Mutating a nanobody against a Butyricimonas faecalis protein

The starting design is a nanobody of 119 residues, modelled with all three of its binding loops, the CDRs, against an immunoglobulin domain-containing protein from Butyricimonas faecalis.

Target sequence: MLVIISLLFTGFTSKEEKRLDIPLMLTDMLQQNLPPKILSATPLSLEIVIKEGDRATFSITFEKAEAGAKVSVTREGGSLGENCIYSSNESSVNVTIINTRMEDAGRYVITLTNKYGSTSILFSVYVAPDFTISE

Starting nanobody: QVKLEESGGGLVQAGRSLRLSCAASEHFSSLNVMGWFRQAPGKERESVAVINLRYGLTSYADSVKGRFTISRDNAKKTLYLQMNSLKPEDTAVYYCAAGYRGENTFSSWGQGTQVTVSS

Co-folded model of the target and the binder:
Amino acid sequence: MLVIISLLFTGFTSKEEKRLDIPLMLTDMLQQNLPPKILSATPLSLEIVIKEGDRATFSITFEKAEAGAKVSVTREGGSLGENCIYSSNESSVNVTIINTRMEDAGRYVITLTNKYGSTSILFSVYVAPDFTISE
Amino acid sequence: QVKLEESGGGLVQAGRSLRLSCAASEHFSSLNVMGWFRQAPGKERESVAVINLRYGLTSYADSVKGRFTISRDNAKKTLYLQMNSLKPEDTAVYYCAAGYRGENTFSSWGQGTQVTVSS
Repeated sequence: MLVIISLLFTGFTSKEEKRLDIPLMLTDMLQQNLPPKILSATPLSLEIVIKEGDRATFSITFEKAEAGAKVSVTREGGSLGENCIYSSNESSVNVTIINTRMEDAGRYVITLTNKYGSTSILFSVYVAPDFTISE
Repeated sequence: QVKLEESGGGLVQAGRSLRLSCAASEHFSSLNVMGWFRQAPGKERESVAVINLRYGLTSYADSVKGRFTISRDNAKKTLYLQMNSLKPEDTAVYYCAAGYRGENTFSSWGQGTQVTVSS
């Protein structure tokens, strides 16, 4: 058993292995063993209070990584409306709800996923009636 | 409503540091956001630093980025503002403020503590 374990390590640590590479490889693995990291959010309250008919926006920034992160935007208890549009790049996600309606009120979740896990942040959208519209 | 009490203000020379404290009467779990605001004589009150209490995310005014750090101690129900490399332009009354979930505003305010930075 010990000989088999030694052969496996000798296999990757063969005479061609450079010891200087082992500390660097381990450092890279440790730095890359984390779920995505959110750096900022707008608004910082994570709460959007908006009048019916207006445009609602919210966004995050996150730490750029070479492998990137998969972005999804979902809504608790429902689907995103056709009036909800989002875009992303390697370090940010922006969500916009155009001509906000009463049914657009709710909880919106931005989820970032890499091979080490997922990180999520929840925004609450509150929609107030526009009494001038009903007049 | 949460009661907020600032302390740690005073007179300090430019280039030095000061730490402000804000004691809250409630545990932070009932709050959504907290922050530090300041008002210089003859000027409007401005945001200095804000923290989201659930996620720990922060935002700073451009004039204080890299010099000021907002932090908190949940067990002590205390918010802090570490102010490094102070400038005469930082002279103001500093206010601690808090907002509850669903309010979309800072509804609770302390009485303020004076910070004076001499050149």

Numbering runs sequentially along each chain, without an antibody scheme. In the binder's CDR1, Asn32 hydrogen-bonds to the backbone of target Ser45, and Val33 rests against the same loop residue. In CDR2, Val50 touches target Leu44, while Asn52 bonds to that leucine's backbone and lies against target Leu44 and Leu46. Binder Tyr55 meets target Leu46 and Ile121 and bonds to the backbone of target Leu122, and binder Leu57 leans on target Ile38. CDR3 reaches a strand, where the backbone of binder Gly102 bonds to target Glu47 and binder Asn104 touches target Val49.

Every structure and every effect on binding here comes from computation, not experiment. Each round mutates the parent sequence, meaning the best binder so far.

Round 1 pairs p.Asn32Lys with p.Ile51Trp. Binder Asn32 bonds to the backbone of target Ser45, while binder Ile51 only grazes target Leu44. This variant is predicted to bind far more weakly than the parent sequence. It has no reliable pose, so a lost hydrogen bond and an oversized tryptophan are only possible explanations.

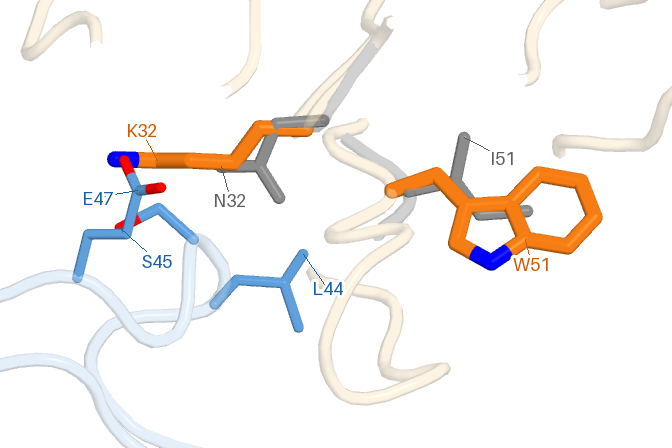
The p.Asn32Lys and p.Ile51Trp variant on the parent's pose, with old side chains gray, new ones orange, and target Leu44, Ser45 and Glu47 blue. Only one of the repeated predictions is pictured each time, with dashes for its possible hydrogen bonds; a bond that most other predictions lack is treated as absent in the text.

Round 2 tries p.Arg101Ser and p.Asn104Ile in CDR3, where the arginine brushes target Glu47 and the asparagine touches target Val49. The computed verdict is about steady, and the parent sequence stays. Binder Ser101 gains a hydrogen bond to target Glu47, but binder Ile104 finds no lasting contact and binder Asn52 stops packing against target Leu44. The gain and losses may cancel.

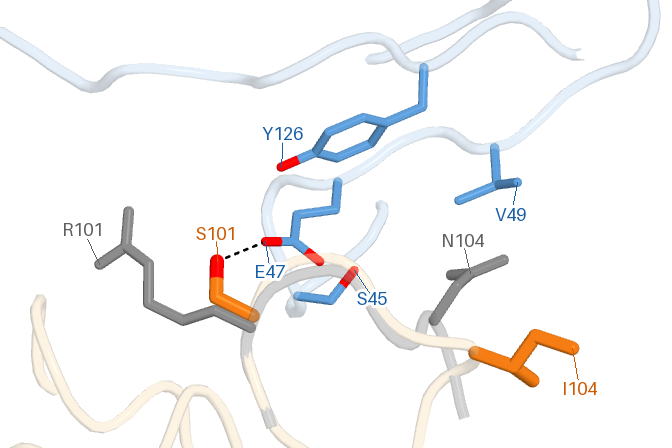
Mutations p.Arg101Ser and p.Asn104Ile with target Ser45, Glu47, Val49 and Tyr126.

Round 3 combines p.Ser59Ile and p.Gly102Tyr. The serine skims target Leu44, and the glycine's backbone bonds to target Glu47. In the prediction, the pair badly underperforms the parent sequence. No dependable pose emerges. Glycine may allow a backbone shape that tyrosine resists, though either mutation could be responsible.

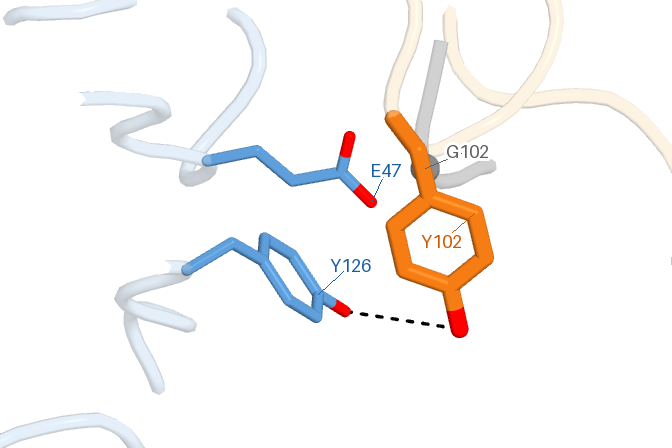
Mutation p.Gly102Tyr with target Glu47 and Tyr126.

Round 4 takes p.Ser59Ile alone, changing that light contact with target Leu44. Predicted binding is sharply down against the parent sequence. The binder cannot be placed with confidence, so this mutation does harm without the tyrosine. Such a faint contact hardly explains it, though a larger, branched side chain might crowd CDR2.

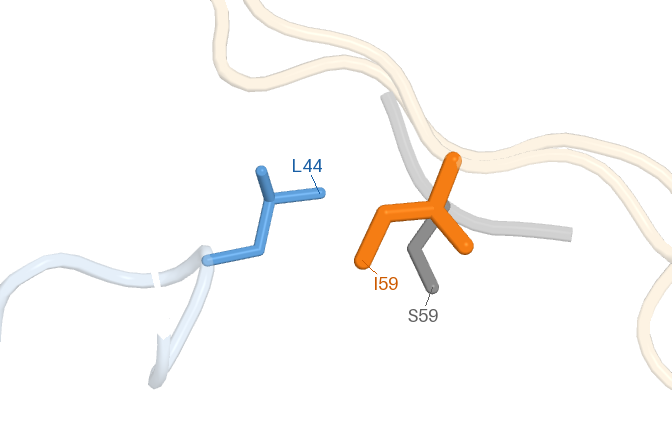
Mutation p.Ser59Ile beside target Leu44.

Round 5 brings p.Asn32Ser and p.Ile51Asn to the residues that bond to target Ser45 and graze target Leu44, respectively. What happens to modelled binding is a steep fall. The pose is uncertain, but serine may be too short to keep the bond, and asparagine may disturb the binder's own hydrophobic packing.

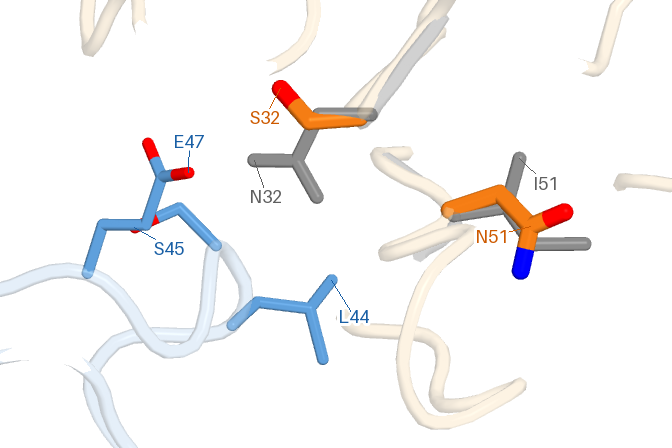
The p.Asn32Ser and p.Ile51Asn variant on the parent's pose, with target Leu44, Ser45 and Glu47.

Round 6 makes p.Asn52Asp and p.Leu57Ile. The asparagine bonds to the backbone of target Leu44 and touches target Leu44 and Leu46, while binder Leu57 meets target Ile38. The predicted effect is severely detrimental, leaving no trustworthy pose. Aspartate lacks asparagine's hydrogen-bond donor and would put a charge beside greasy side chains, a plausible cause that this pairing cannot isolate.

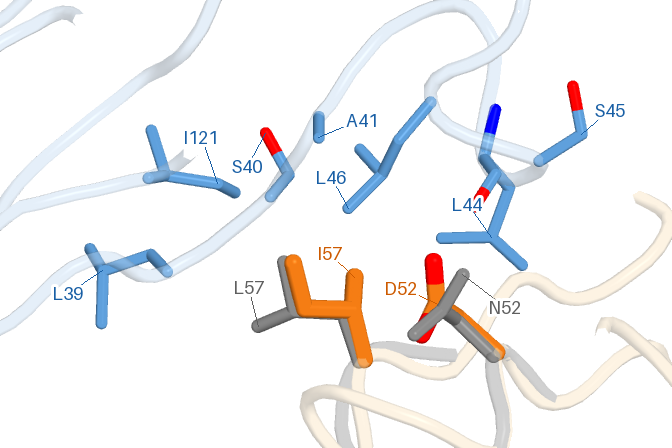
The p.Asn52Asp and p.Leu57Ile variant on the parent's pose, with target residues including Leu39, Ser40, Leu44 and Leu46.

Round 7 tests p.Ile51Phe, at a residue that only just reaches target Leu44. This binder is expected to bind much more weakly than the parent sequence, and its placement is unresolved. All three variants at this position have fared poorly, two with other mutations alongside. Isoleucine's size and hydrophobicity may support CDR2 from within.

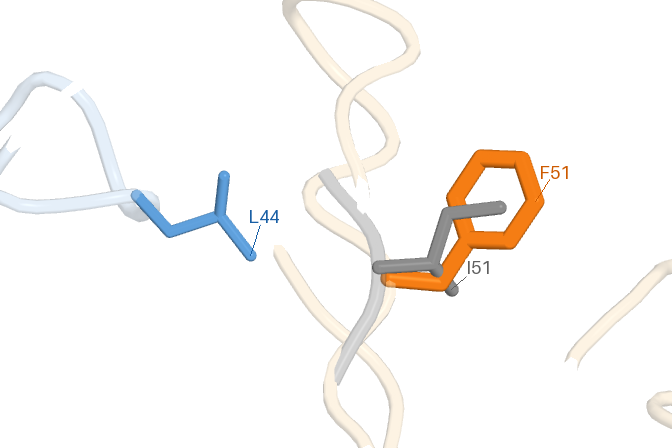
The p.Ile51Phe variant on the parent's pose, with target Leu44.

Round 8 introduces p.Val33Leu in CDR1, where the valine rests against target Ser45. The verdict on predicted binding is greatly improved, and this becomes the parent sequence. Binder Leu33 keeps that contact and adds target Leu44. Its extra carbon probably gives it the reach to cover more of that hydrophobic side chain.

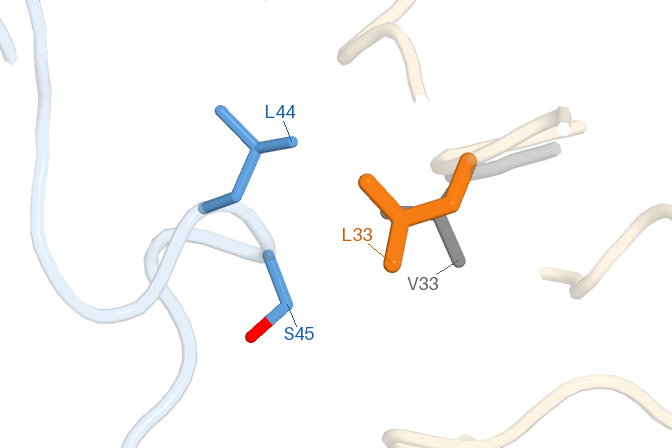
Mutation p.Val33Leu with target Leu44 and Ser45.

Round 9 joins p.Val50Ile with p.Asn52Asp. Both original residues lie against target Leu44, and the asparagine also bonds to its backbone. The pair is predicted to fall far short of the parent sequence, with no credible pose. Suspicion of the aspartate grows, although the bulkier isoleucine could contribute.

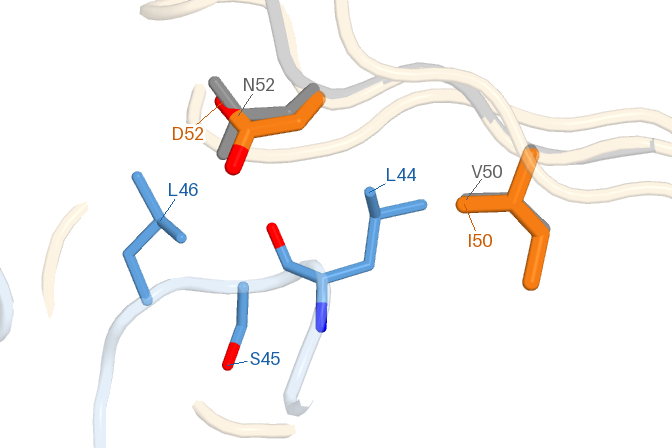
The p.Val50Ile and p.Asn52Asp variant on the parent's pose, with target Leu44, Ser45 and Leu46.

Round 10 tries p.Tyr55Phe and p.Arg101Tyr. Binder Tyr55 touches target Leu46 and Ile121 and bonds to the backbone of target Leu122, while the arginine brushes target Glu47. Computed binding is down against the parent sequence. The phenylalanine keeps target Ile121 and picks up Ile38, but loses target Leu46 and the hydrogen bond. Binder Leu57 adds target Ser40, and binder Tyr101 only brushes the glutamate. The missing hydroxyl at binder position 55 seems the likeliest cost.

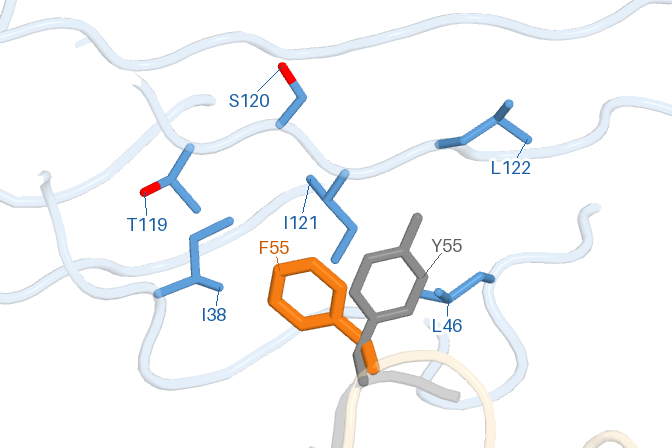
Mutation p.Tyr55Phe with target residues including Ile38, Leu46, Ile121 and Leu122.

Round 11 combines p.Asn52Pro and p.Asn104Arg. Binder Asn52 touches target Leu44 and bonds to its backbone, and in this parent, binder Asn104 hydrogen-bonds to target Ser45. What follows is a large drop in predicted binding, and no settled pose. Proline cannot replace the amide's hydrogen bonding and may bend CDR2, while arginine may be too long for its site.

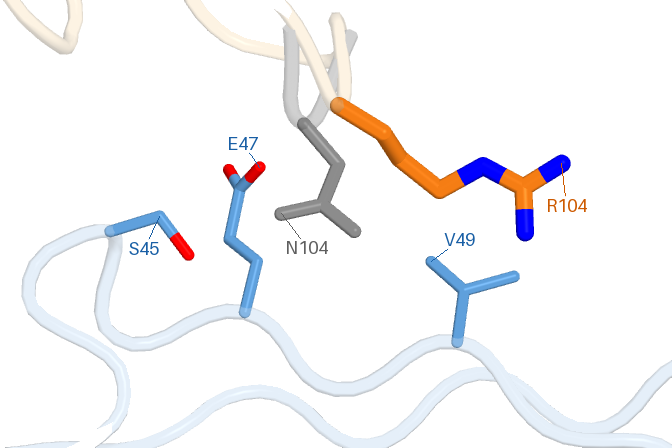
Mutation p.Asn104Arg on the parent's pose, with target Ser45, Glu47 and Val49.

Round 12 makes p.Tyr55Leu and p.Leu57Ile. The tyrosine spans target Leu46, Ile121 and Leu122, and binder Leu57 leans on target Ile38. The effect on modelled binding is strongly unfavorable. There is no reliable pose to inspect, but losing both ring and hydroxyl could be costly. Since p.Leu57Ile again comes with a partner, its share is unknown.

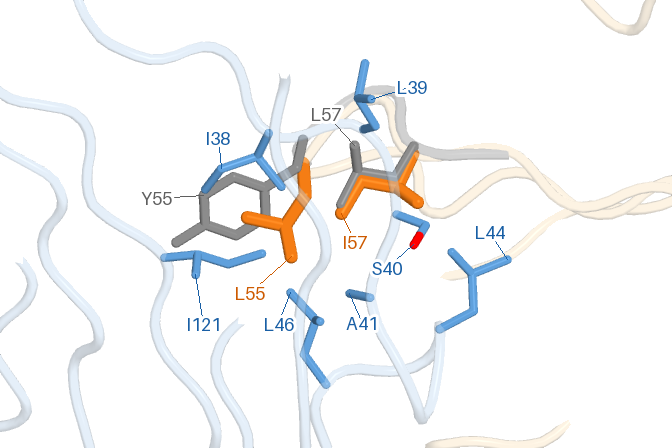
The p.Tyr55Leu and p.Leu57Ile variant on the parent's pose, with target residues including Ile38, Leu46 and Ile121.

Round 13 introduces p.Leu53Ile in CDR2 and p.Thr105Lys in CDR3, where neither original residue keeps contact with the target. This binder is predicted to bind more strongly than the parent sequence, and both mutations carry forward. The new residues make no lasting target contact either, so the contacts leave the gain unexplained.

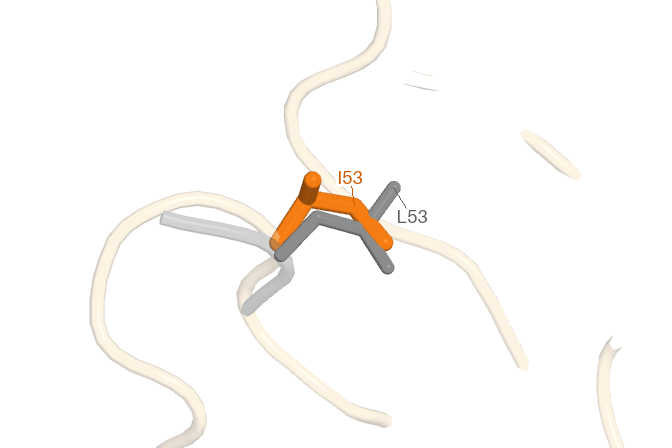
Mutation p.Leu53Ile, with no target residue near enough to draw.

Round 14 pairs p.Gly99Lys with p.Arg101Tyr in CDR3. The glycine has no regular target partner, and the arginine brushes target Glu47. The computed verdict is improved binding, and both join the parent sequence. Binder Lys99 forms a salt bridge with target Glu47, which binder Tyr101 only skims. Pairing opposite charges is the likely benefit, although the lysine is not tested alone.

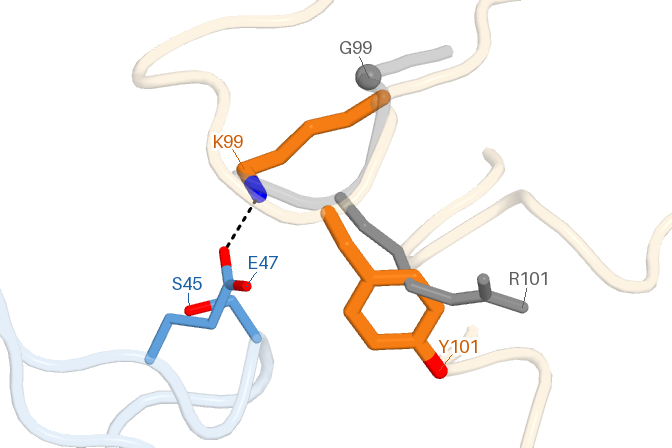
Mutations p.Gly99Lys and p.Arg101Tyr with target Ser45 and Glu47.

Round 15 tries p.Leu33Arg and p.Val50Pro. Both original residues sit against target Leu44, and binder Leu33 also meets target Ser45. The pair trails the parent sequence by a wide margin in predicted binding, and yields no convincing pose. Arginine probably suits this hydrophobic contact poorly, and proline may distort the binder's backbone.

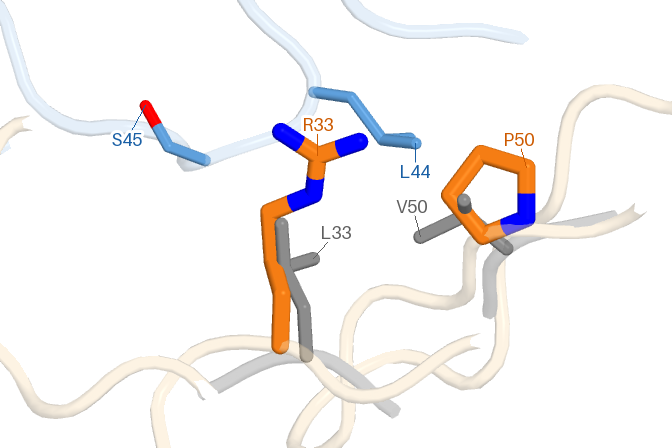
Mutations p.Leu33Arg and p.Val50Pro with target Leu44 and Ser45.

Round 16 combines p.Leu33Val and p.Glu103Gln. The leucine covers target Leu44 and Ser45, while binder Glu103 in CDR3 scarcely reaches target Glu47. Predicted binding is down against the parent sequence. The valine keeps target Ser45 but loses Leu44, and binder Asn32 gains a hydrogen bond to target Glu47. Round 8 suggests that the shorter side chain is to blame, though the glutamine may matter too.

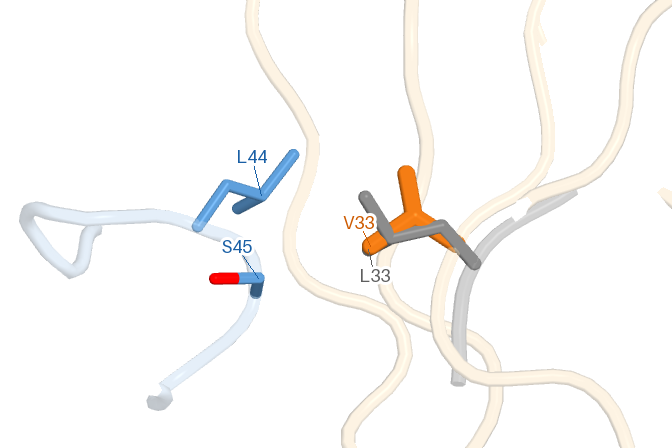
Mutation p.Leu33Val with target Leu44 and Ser45.

The best design overall comes from round 14 and carries p.Val33Leu, p.Leu53Ile, p.Gly99Lys, p.Arg101Tyr and p.Thr105Lys. Its interface is confidently modelled, and its predicted binding is far better than the starting design's.

Its sequence: QVKLEESGGGLVQAGRSLRLSCAASEHFSSLNLMGWFRQAPGKERESVAVINIRYGLTSYADSVKGRFTISRDNAKKTLYLQMNSLKPEDTAVYYCAAKYYGENKFSSWGQGTQVTVSS

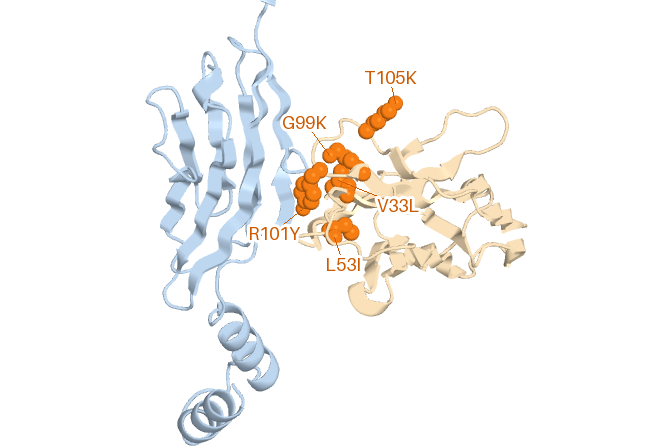
The whole complex, with the target pale blue, the binder pale orange and side chains that differ from the start as orange spheres.

The predictions favor a binder that grips the target loop from Leu44 to Leu46 with hydrophobic side chains while hydrogen-bonding to its backbone. On the binder, that means leucine at 33, valine at 50 and neutral asparagines at 32 and 52. Beside them, binder Tyr55 offers a ring to target Leu46 and Ile121 and a hydrogen bond to target Leu122, and binder Leu57 covers target Ile38 to Ser40. Target Glu47 appears best served by a positive charge at binder position 99 and the backbone bond from binder Gly102.

The predictions argue against phenylalanine at binder position 51 and isoleucine at 59, despite how little the original residues touch the target, and against shortening binder Leu33 to valine. Less directly, since the evidence comes from paired mutations, they also discourage a charge at binder positions 32, 33 or 52, proline at 50 or 52, and giving up the tyrosine at 55.